Q: The target is a protein adenylyltransferase, with this sequence: MEKLRIDLPIEKIEDFCKKWKIQEFALFGSVLREDFRHDSDIDILVTFSEEAKHTLFDLVHMENELKEIFGREVDIVSRRGIETSRNYIRRNAILNSAEAVYAA

The starting antibody Fv, numbered sequentially along each chain, is: VH: QVQLVESGGGVVQPGGSLRLSCAASGFTFSDYSMHWVRQVPGKGLEWVAIIRSSESEEYYADSVQGRFTISRDNSKKTLFLRMNSLRAEDTAVYYCAKRIEYYAALDYWGQGTLVTVSS VL: DIQMTQSPSTLSASVGDRVTITCRASQGFRLLLAWYQQKPGKAPKLLIYKLDSLESGVPSRFSGSGSGTEFTLTITSLQPEDFATYYCQQGGYKSTFGQGTKVEIK

The predicted pose of the binder on its target:
């Protein structure tokens, strides 16, 4: 069954979310499952606040900061991006399995 | 070995002010977020405020916003709650509590200090 | 803010009973869910964090579970020392507690 496979660095996640104006931060994918491996990436779903106007450079900074926080590679998916995706199977899988750990 | 000891409770009139202290020992105080939680005698727990470990950010319950101020002195390993404009409904036992490092639970609590707001 | 509602408010039980306490949240934060025990005149004691992980020293008769917005604390064989009030908490940075469930001797 779904179980978080890492220690959750909750204070660092909360500080990250305030810095980057994140409305909601959630985990999904293998980090919640038994098939999570030592070399697996952390899959992260973020909802940005409406005021946030992030560049592609900001997204690179976010991934680098999260890599430091989690100690491994991360993969950021935005909620707006996945909700507008025509890949409804992936969209539904992510949105139904994501586990929120921060909401503003 | 972790200890949290609250002090500064007492009887105060409505509209008055009071400052609570929480002395901490047995852990690296500056590494952890700290909370105040209160409990009206015979009633349930009510979260009051948090102050962050790495940044001096504070958040408050709506019921105390604008009237209470949480603060900390990391060199003295002490948490504070300054309470202004006190009301009868603020009468409660006030606990300080330590947040766990990796998850959002409160693993150690003090014994509490009673604040009574009455005419 | 996330609201937490516990049921029942009071529960009468005998030693050896299986008891179940339910907590419902206005939105799901199951990875941040905790349960506390409080005896009269004492501070609360952490029992369970991260939905289903037992704090050190907590007997294995306590268990947590849940999904979505509904969460459950179960005591599988109630002992005399378990008569107390139990609280759920969502542990976000603006934390909230359920109103409590008092477990009394029947």
């Amino acid at each position: 069954m779904e179980k978080l496979r890492i220690d959750l660095p909750i204070e660092k996640i909360e500080d990250f979310c305030k810095k980057w104006k994140i409305q909601e931060f959630a985990l999904f994918g293998s980090v919640l499952r038994e098939d999570f491996r030592h070399d697996s990436d952390i899959d992260i779903l973020v909802t940005f606040s409406e005021e946030a106007k992030h560049t592609l450079f900001d997204l690179v900074h976010m991934e680098n900061e999260l890599k430091e926080i989690f100690g491994r590679e991360v993969d950021i998916v935005s909620r707006r991006g996945i909700e507008t995706s025509r890949n409804y199977i992936r969209r539904n899988a992510i949105l139904n399995s994501a586990e929120a750990v921060y909401a503003a | 070995q972790v200890q949290l000891v609250e002090s500064g409770g007492g009887v105060v009139q409505p509209g008055g002010s009071l400052r609570l202290s929480c002395a901490a020992s047995g852990f690296t105080f500056s590494d952890y977020s700290m909370h105040w939680v209160r409990q009206v005698p015979g009633k349930g727990l009510e979260w009051v405020a948090i102050i962050r470990s790495s940044e001096s950010e504070e958040y408050y319950a709506d019921s105390v916003q604008g009237r209470f101020t949480i603060s900390r002195d990391n060199s003295k390993k002490t948490l504070f709650l300054r309470m202004n404009s006190l009301r009868a409904e603020d009468t409660a036992v006030y606990y300080c509590a330590k947040r766990i490092e990796y998850y959002a639970a409160l693993d150690y609590w003090g014994q509490g200090t009673l604040v009574t707001v009455s005419s | 803010d996330i609201q937490m509602t516990q049921s029942p408010s009071t529960l009468s039980a005998s030693v050896g009973d299986r008891v179940t306490i339910t907590c419902r949240a206005s939105q799901g934060f199951r990875l941040l869910l905790a349960w506390y025990q409080q005896k009269p005149g004492k501070a609360p004691k952490l029992l369970i964090y991260k939905l289903d992980s037992l704090e050190s020293g907590v007997p294995s008769r306590f268990s947590g579970s849940g999904s979505g917005t509904e969460f459950t604390l179960t005591i599988t064989s109630l002992q005399p020392e378990d008569f107390a009030t139990y609280y759920c908490q969502q542990g976000g940075y603006k934390s909230t507690f359920g109103q409590g469930t008092k477990v009394e001797i029947k």

A: All structures and shifts in binding described here are computed predictions, not measurements.

Q: What happens with phenylalanine in place of heavy-chain Ser54, threonine in place of heavy-chain Tyr103 and valine in place of light-chain Phe29?

A: The design ranks far lower, with no reliable binding pose. Ser54 has no lasting contact, but Tyr103 hydrogen-bonds to target Asp7 and rests on Leu8, while Phe29 covers target Ala100, Tyr102 and Ala103. Shrinking both rings plausibly removes that support, though no single change can be blamed.

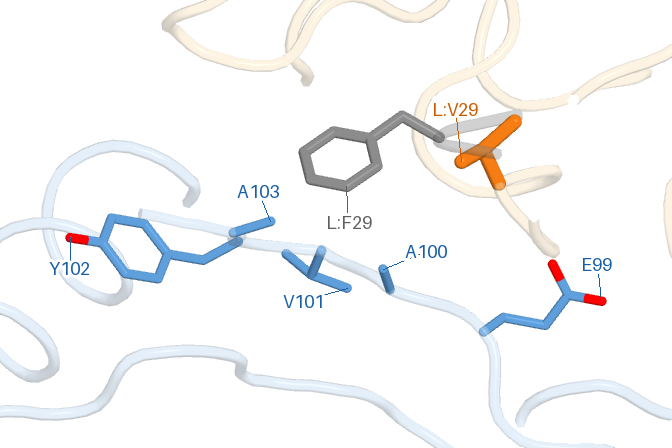
Valine in place of light-chain Phe29 near target Ala100, Tyr102 and Ala103, with the old side chain gray, the new one orange and the target's residues blue. Each close-up shows one of several predicted models, with close polar atoms joined by dashes; the description keeps to bonds found in a majority of the models.

Q: What about histidine in place of heavy-chain Tyr103 and phenylalanine in place of light-chain Leu32?

A: This is expected to be a much weaker binder, and its placement is uncertain. Histidine may not reach target Asp7 as tyrosine does, and phenylalanine may crowd the spot where Leu32 meets target Ile10 and Val101.

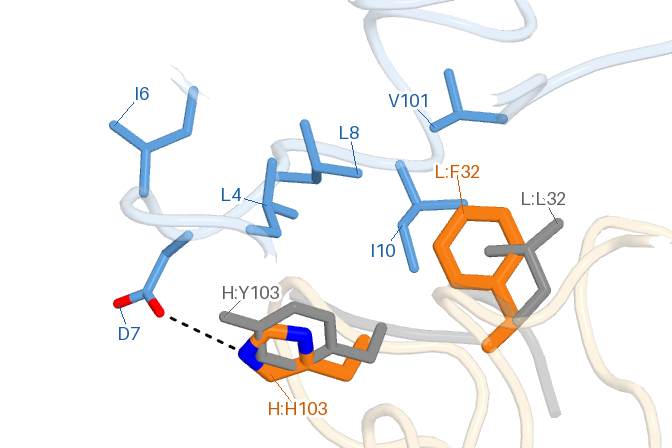
Histidine in place of heavy-chain Tyr103 and phenylalanine in place of light-chain Leu32, near target Asp7, Leu8, Ile10 and Val101.

Q: And tyrosine in place of light-chain Lys50?

A: The ranking is essentially unchanged. Lysine only grazes target Leu4, whereas tyrosine lies against Lys3, Leu4 and Leu8 and hydrogen-bonds to the Ile6 backbone. The added contact brings no clear predicted gain, so the starting design remains the baseline.

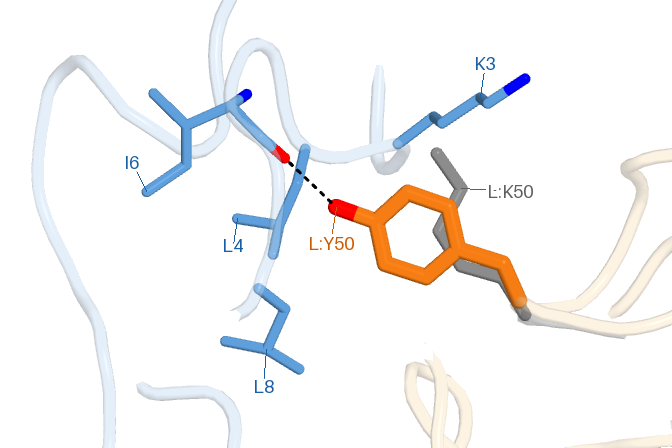
Tyrosine in place of light-chain Lys50, beside target Lys3, Leu4, Ile6 and Leu8.

Q: How does lysine in place of heavy-chain Arg52 fare, with tyrosine in place of light-chain Leu32?

A: It ranks far lower, and no dependable pose emerges. Arg52 forms salt bridges with target Glu14 and Asp15 and hydrogen-bonds to the Glu11 backbone. Lysine keeps the charge but lacks the broad guanidinium group that can span such partners. A ring at light-chain position 32 may again be too bulky.

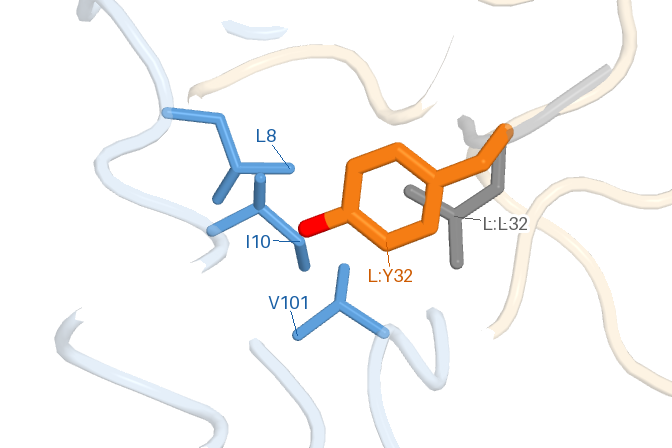
Tyrosine in place of light-chain Leu32, overlaid on the baseline pose near target Leu8, Ile10 and Val101.

Q: Suppose the heavy chain takes phenylalanine in place of Tyr102 and lysine in place of Tyr103, and the light chain tryptophan in place of Phe29?

A: A weaker binder is expected. Phenylalanine still touches target Asp7, trading Leu8 for Pro9, and tryptophan covers the old patch plus target Val101. Lysine, however, keeps neither of Tyr103's contacts with Asp7 and Leu8, making it the likeliest cause.

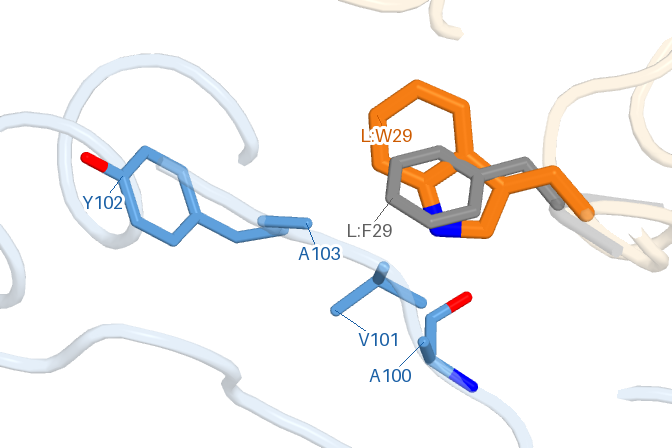
Tryptophan in place of light-chain Phe29, against target Ala100, Val101, Tyr102 and Ala103.

Q: What does serine in place of light-chain Gly28 do?

A: It ranks lower. Both residues merely brush target Ala100, so the contacts do not explain it. Glycine's backbone freedom may suit this loop, CDR-L1.

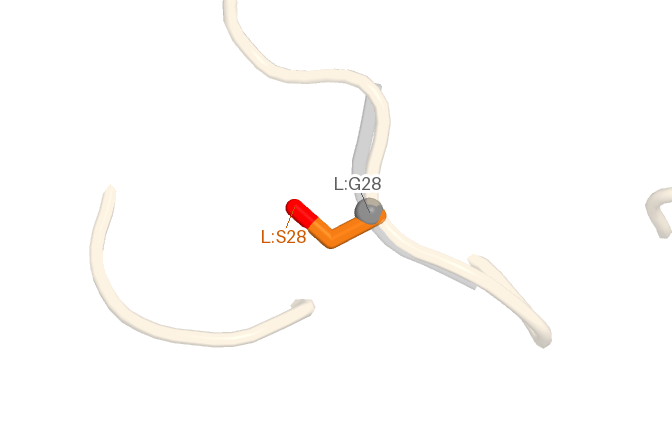
Serine in place of light-chain Gly28, with no target residue near enough to show.

Q: What comes of arginine in place of heavy-chain Ser53, asparagine in place of heavy-chain Tyr102 and tyrosine in place of light-chain Lys50?

A: The combination is expected to be a stronger binder and becomes the baseline. Ser53 hydrogen-bonds to target Glu11; arginine instead lies along it and forms a salt bridge with Asp15, suiting this acidic helix. Asparagine stays against target Asp7, and the backbones of heavy-chain residues 102 and 103 now hydrogen-bond with that of Leu8. Light-chain Tyr50 contacts target Arg5, Leu8 and the Ile6 backbone. That tyrosine was neutral alone, so the heavy-chain changes probably contribute, in unknown shares.

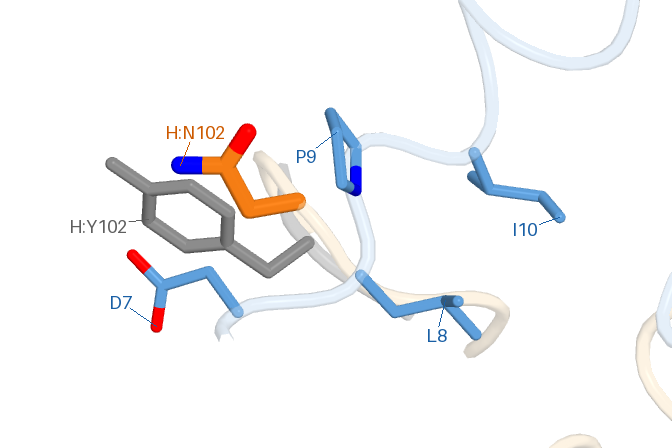
Asparagine in place of heavy-chain Tyr102, beside target Asp7, Leu8, Pro9 and Ile10.

Q: From there, what about phenylalanine in place of heavy-chain Arg99, tryptophan in place of heavy-chain Asn102 and histidine in place of light-chain Arg30?

A: The ranking falls steeply, with no trustworthy pose. Arg99 pairs with target Glu11 and Glu14, and Arg30 with target Glu99. Neither replacement offers a dependable positive charge, and tryptophan may disturb the backbone pairing at target Leu8.

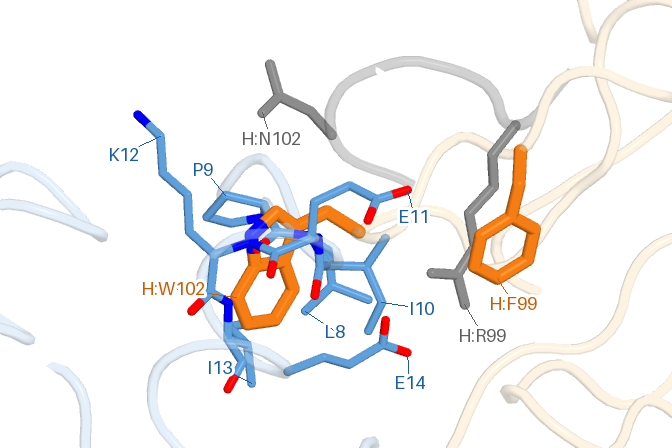
Tryptophan in place of heavy-chain Asn102 and phenylalanine in place of heavy-chain Arg99, overlaid on the baseline pose along target Leu8 to Glu14.

Q: And tryptophan in place of light-chain Asp52?

A: That is expected to be a weaker binder. Tryptophan rests on target Glu2 and Lys3 but gives up aspartate's salt bridge with Arg5. Light-chain Tyr50 also loses its hold on target Arg5 and Ile6, suggesting that the charge pair helps position this loop of the target.

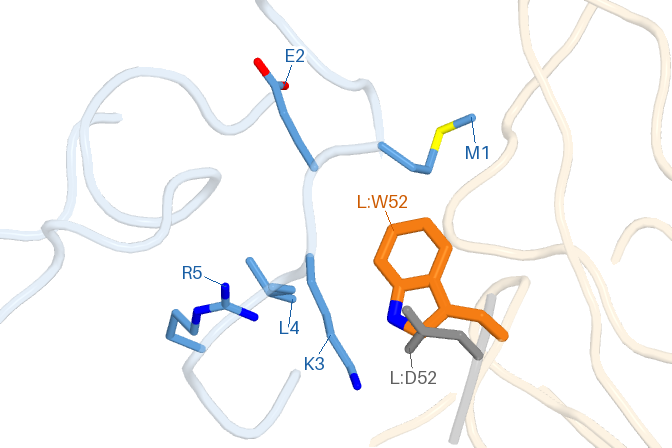
Tryptophan in place of light-chain Asp52, near target Glu2, Lys3 and Arg5.

Q: How does arginine in place of light-chain Gly92 turn out?

A: It ranks much lower. Glycine only skims target Glu14. Arginine hydrogen-bonds to the target's Ala103 backbone, but the antibody shifts: heavy-chain Arg52 loses its bond to the Glu11 backbone, and heavy-chain Arg99 leaves Ile10. There seems to be too little room for a long side chain.

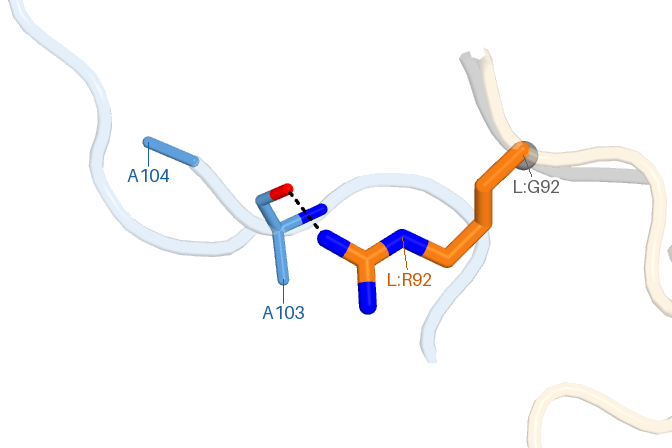
Arginine in place of light-chain Gly92, near target Ala103 and Ala104.

Q: What follows from isoleucine in place of heavy-chain Asn102, leucine in place of light-chain Tyr50 and tryptophan in place of light-chain Ser53?

A: A far weaker binder is expected, with no convincing pose. Leucine cannot make Tyr50's side-chain hydrogen bond to target Ile6, branched isoleucine may hinder the backbone pairing with Leu8, and tryptophan adds bulk where serine hardly meets Arg5. Any could contribute.

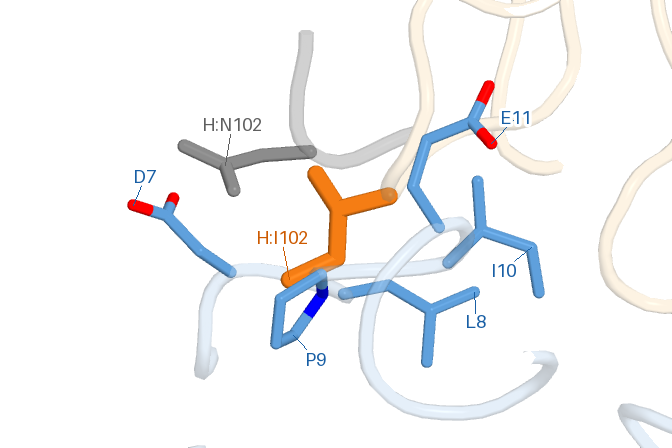
Isoleucine in place of heavy-chain Asn102, overlaid on the baseline pose near target Asp7, Leu8 and Pro9.

Q: What about alanine in place of heavy-chain Arg53, with the light chain taking lysine in place of Tyr50 and arginine in place of Tyr93?

A: This ranks far lower and cannot be placed reliably. Alanine cannot bridge to target Asp15, and lysine removes the ring lying on Arg5 and Leu8. Arginine puts a charge where Tyr93 presses against target Glu14 and Tyr102. Their separate effects are unknown.

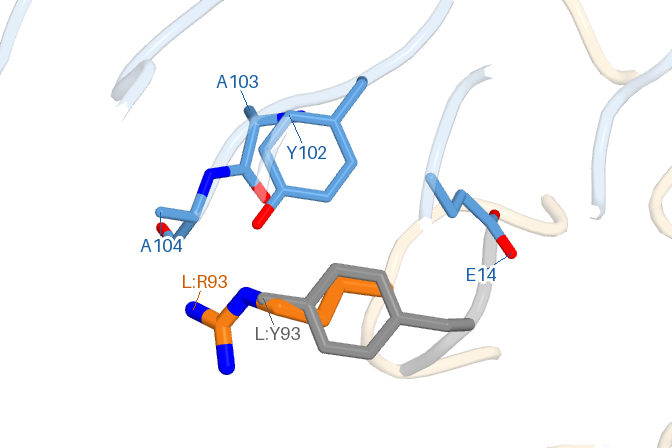
Arginine in place of light-chain Tyr93, overlaid on the baseline pose near target Glu14 and Tyr102.

Q: And leucine in place of light-chain Tyr93?

A: It ranks higher and is carried into the baseline. Leucine touches target Glu14 and Tyr102 just as tyrosine does, so a smaller hydrophobic group may simply fit better. Heavy-chain Glu57 no longer sits near the like-charged target Asp15, but hydrogen bonds from heavy-chain Tyr59 to Lys18 and from the heavy-chain Tyr103 backbone to Leu8 disappear. The contacts only partly explain the gain.

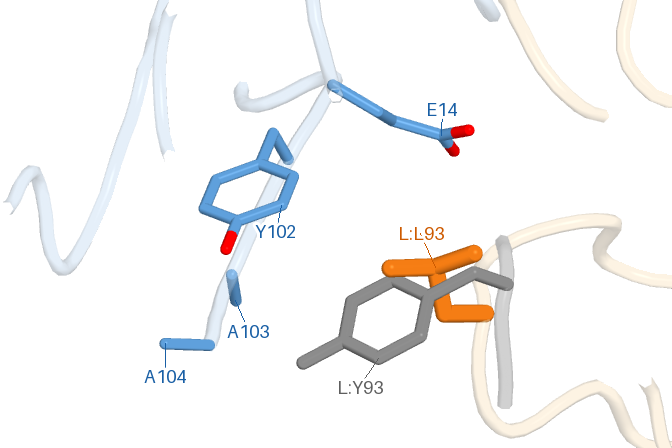
Leucine in place of light-chain Tyr93, near target Glu14 and Tyr102.

Q: What if the heavy chain has glutamine in place of Arg52, glutamine in place of Glu57 and arginine in place of Tyr103?

A: It is expected to be a much weaker binder, its pose unresolved. Neutral glutamine cannot reproduce Arg52's salt bridges with target Glu11, Glu14 and Asp15. The other changes remove the negative charge beside target Lys18 and the ring on Asp7 and Leu8, so several losses may add up.

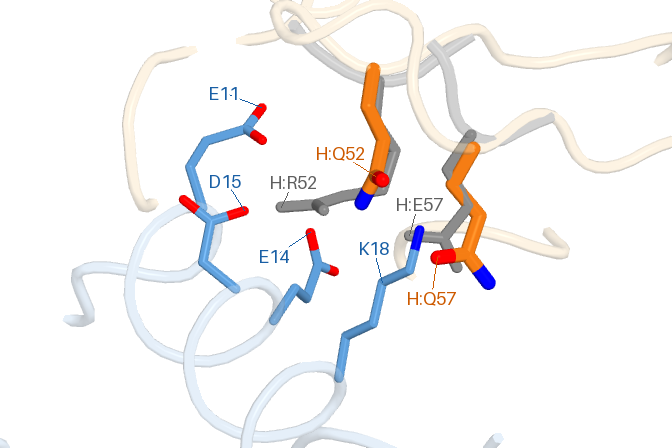
Glutamines in place of heavy-chain Arg52 and Glu57, overlaid on the baseline pose near target Glu11, Glu14, Asp15 and Lys18.

Q: How about glutamate in place of heavy-chain Ser33, alanine in place of heavy-chain Asn102 and methionine in place of light-chain Leu93?

A: The design ranks far lower, without a credible pose. Ser33 hydrogen-bonds to target Glu11, which glutamate would probably repel. The other changes could also matter, since Asn102 now rests on target Pro9, and Leu93 on target Glu14 and Tyr102.

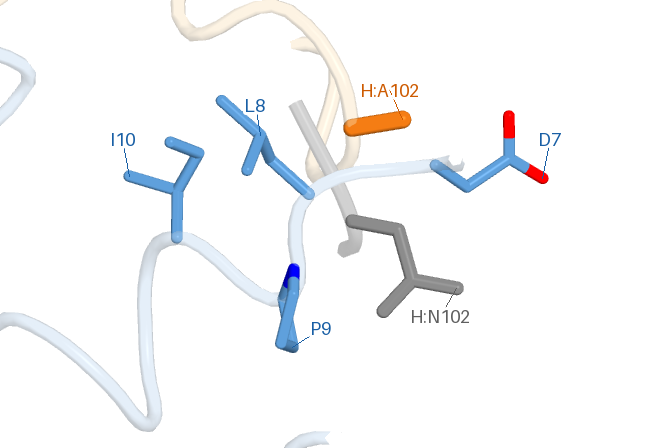
Alanine in place of heavy-chain Asn102, near target Asp7, Leu8 and Pro9.

Q: What results from tryptophan in place of heavy-chain Ile100 and glutamine in place of light-chain Glu55?

A: A stronger binder is expected, and both changes join the baseline. Neither old residue holds the target; glutamine does not either, and tryptophan just grazes target Ile10. However, neighboring heavy-chain Glu101 gains backbone hydrogen bonds with target Ile10 and Glu11, while some packing elsewhere is lost. The effect may be indirect, perhaps a better-shaped CDR-H3 loop, and cannot be assigned to either change.

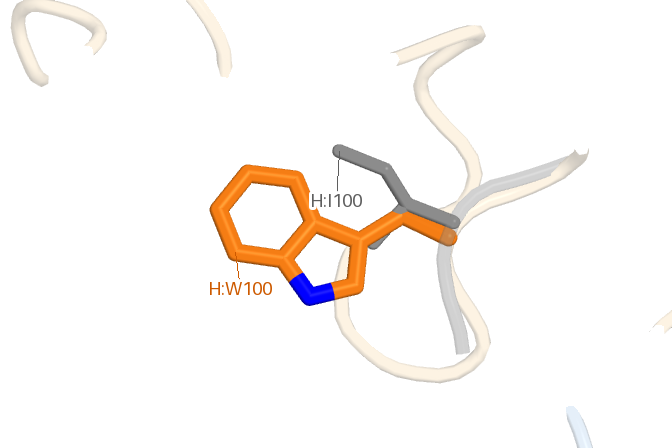
Tryptophan in place of heavy-chain Ile100, with no target residue near enough to show.

Q: And aspartate in place of heavy-chain Tyr59, with arginine in place of light-chain Leu31?

A: This ranks much lower. Aspartate loses tyrosine's faint contact with target Lys18. Leu31 lies on target Glu99 and Val101; arginine bridges to Glu99 but leaves Val101 and approaches the positive Arg5. The antibody shifts, costing hydrogen bonds to the target's Ile6 and Leu8 backbone.

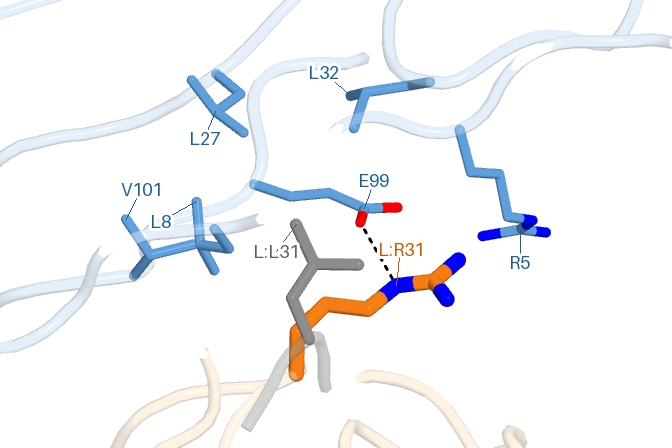
Arginine in place of light-chain Leu31, near target Arg5, Glu99 and Val101.

Q: What about methionine in place of light-chain Phe29, with arginine in place of light-chain Leu31?

A: The pair is expected to be a weaker binder. Arginine this time keeps the packing on target Glu99 and Val101 and adds the salt bridge, but methionine misses target Ala103. Light-chain Tyr50 again loses its bond to target Ile6, hinting that arginine unsettles that region, though it is never tested alone.

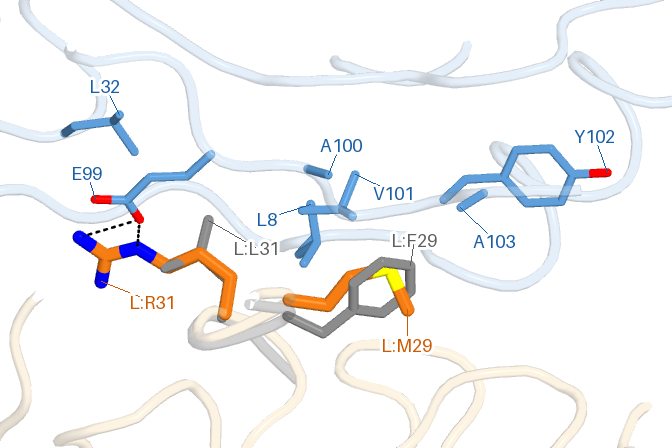
Arginine in place of light-chain Leu31 and methionine in place of light-chain Phe29, along target Glu99 to Ala103.

Q: Which design ranks highest overall?

A: The baseline from the round that introduces heavy-chain Trp100 and light-chain Gln55. It also carries heavy-chain Arg53 and Asn102 and light-chain Tyr50 and Leu93. It ranks far higher than the start, with a confidently modelled interface.

Its sequence is: VH: QVQLVESGGGVVQPGGSLRLSCAASGFTFSDYSMHWVRQVPGKGLEWVAIIRRSESEEYYADSVQGRFTISRDNSKKTLFLRMNSLRAEDTAVYYCAKRWENYAALDYWGQGTLVTVSS VL: DIQMTQSPSTLSASVGDRVTITCRASQGFRLLLAWYQQKPGKAPKLLIYYLDSLQSGVPSRFSGSGSGTEFTLTITSLQPEDFATYYCQQGGLKSTFGQGTKVEIK

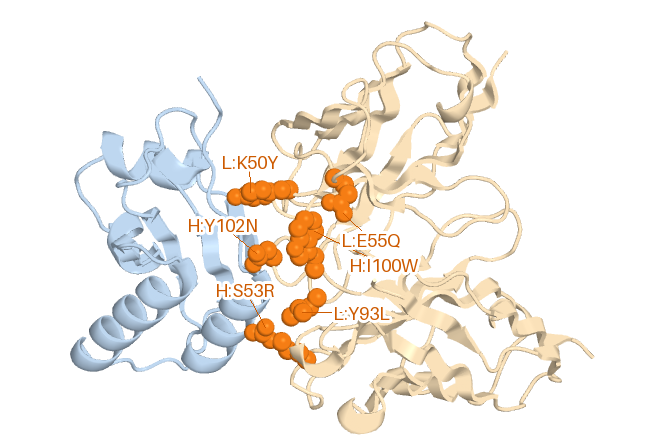
The whole final complex, target pale blue and antibody pale orange, with side chains that differ from the start as orange spheres.

Q: What does this target want from a binder?

A: The predictions favor positive charge facing the target's Glu11, Glu14 and Asp15, supplied by heavy-chain Arg52, Arg53 and Arg99, with a small hydrogen-bonding serine at heavy-chain position 33. Other charges are matched too: heavy-chain Glu57 with target Lys18, light-chain Asp52 with target Arg5, and light-chain Arg30 with target Glu99.

Along the target's Arg5 to Glu11, they favor backbone hydrogen bonds from CDR-H3 and tyrosines at heavy-chain position 103 and light-chain position 50. The target's Glu99 to Ala103 strand, Ile10 and Glu14 suit moderately sized hydrophobic side chains: light-chain Phe29, Leu31, Leu32 and Leu93.

Single changes argue against replacing light-chain Gly28, Gly92 or Asp52. Combined changes warn, less directly, against removing the heavy-chain arginines or Tyr103, putting an acid beside target Glu11, or placing a ring at light-chain position 32 or arginine at 31. Added contacts are not enough when they come at the expense of these pairings.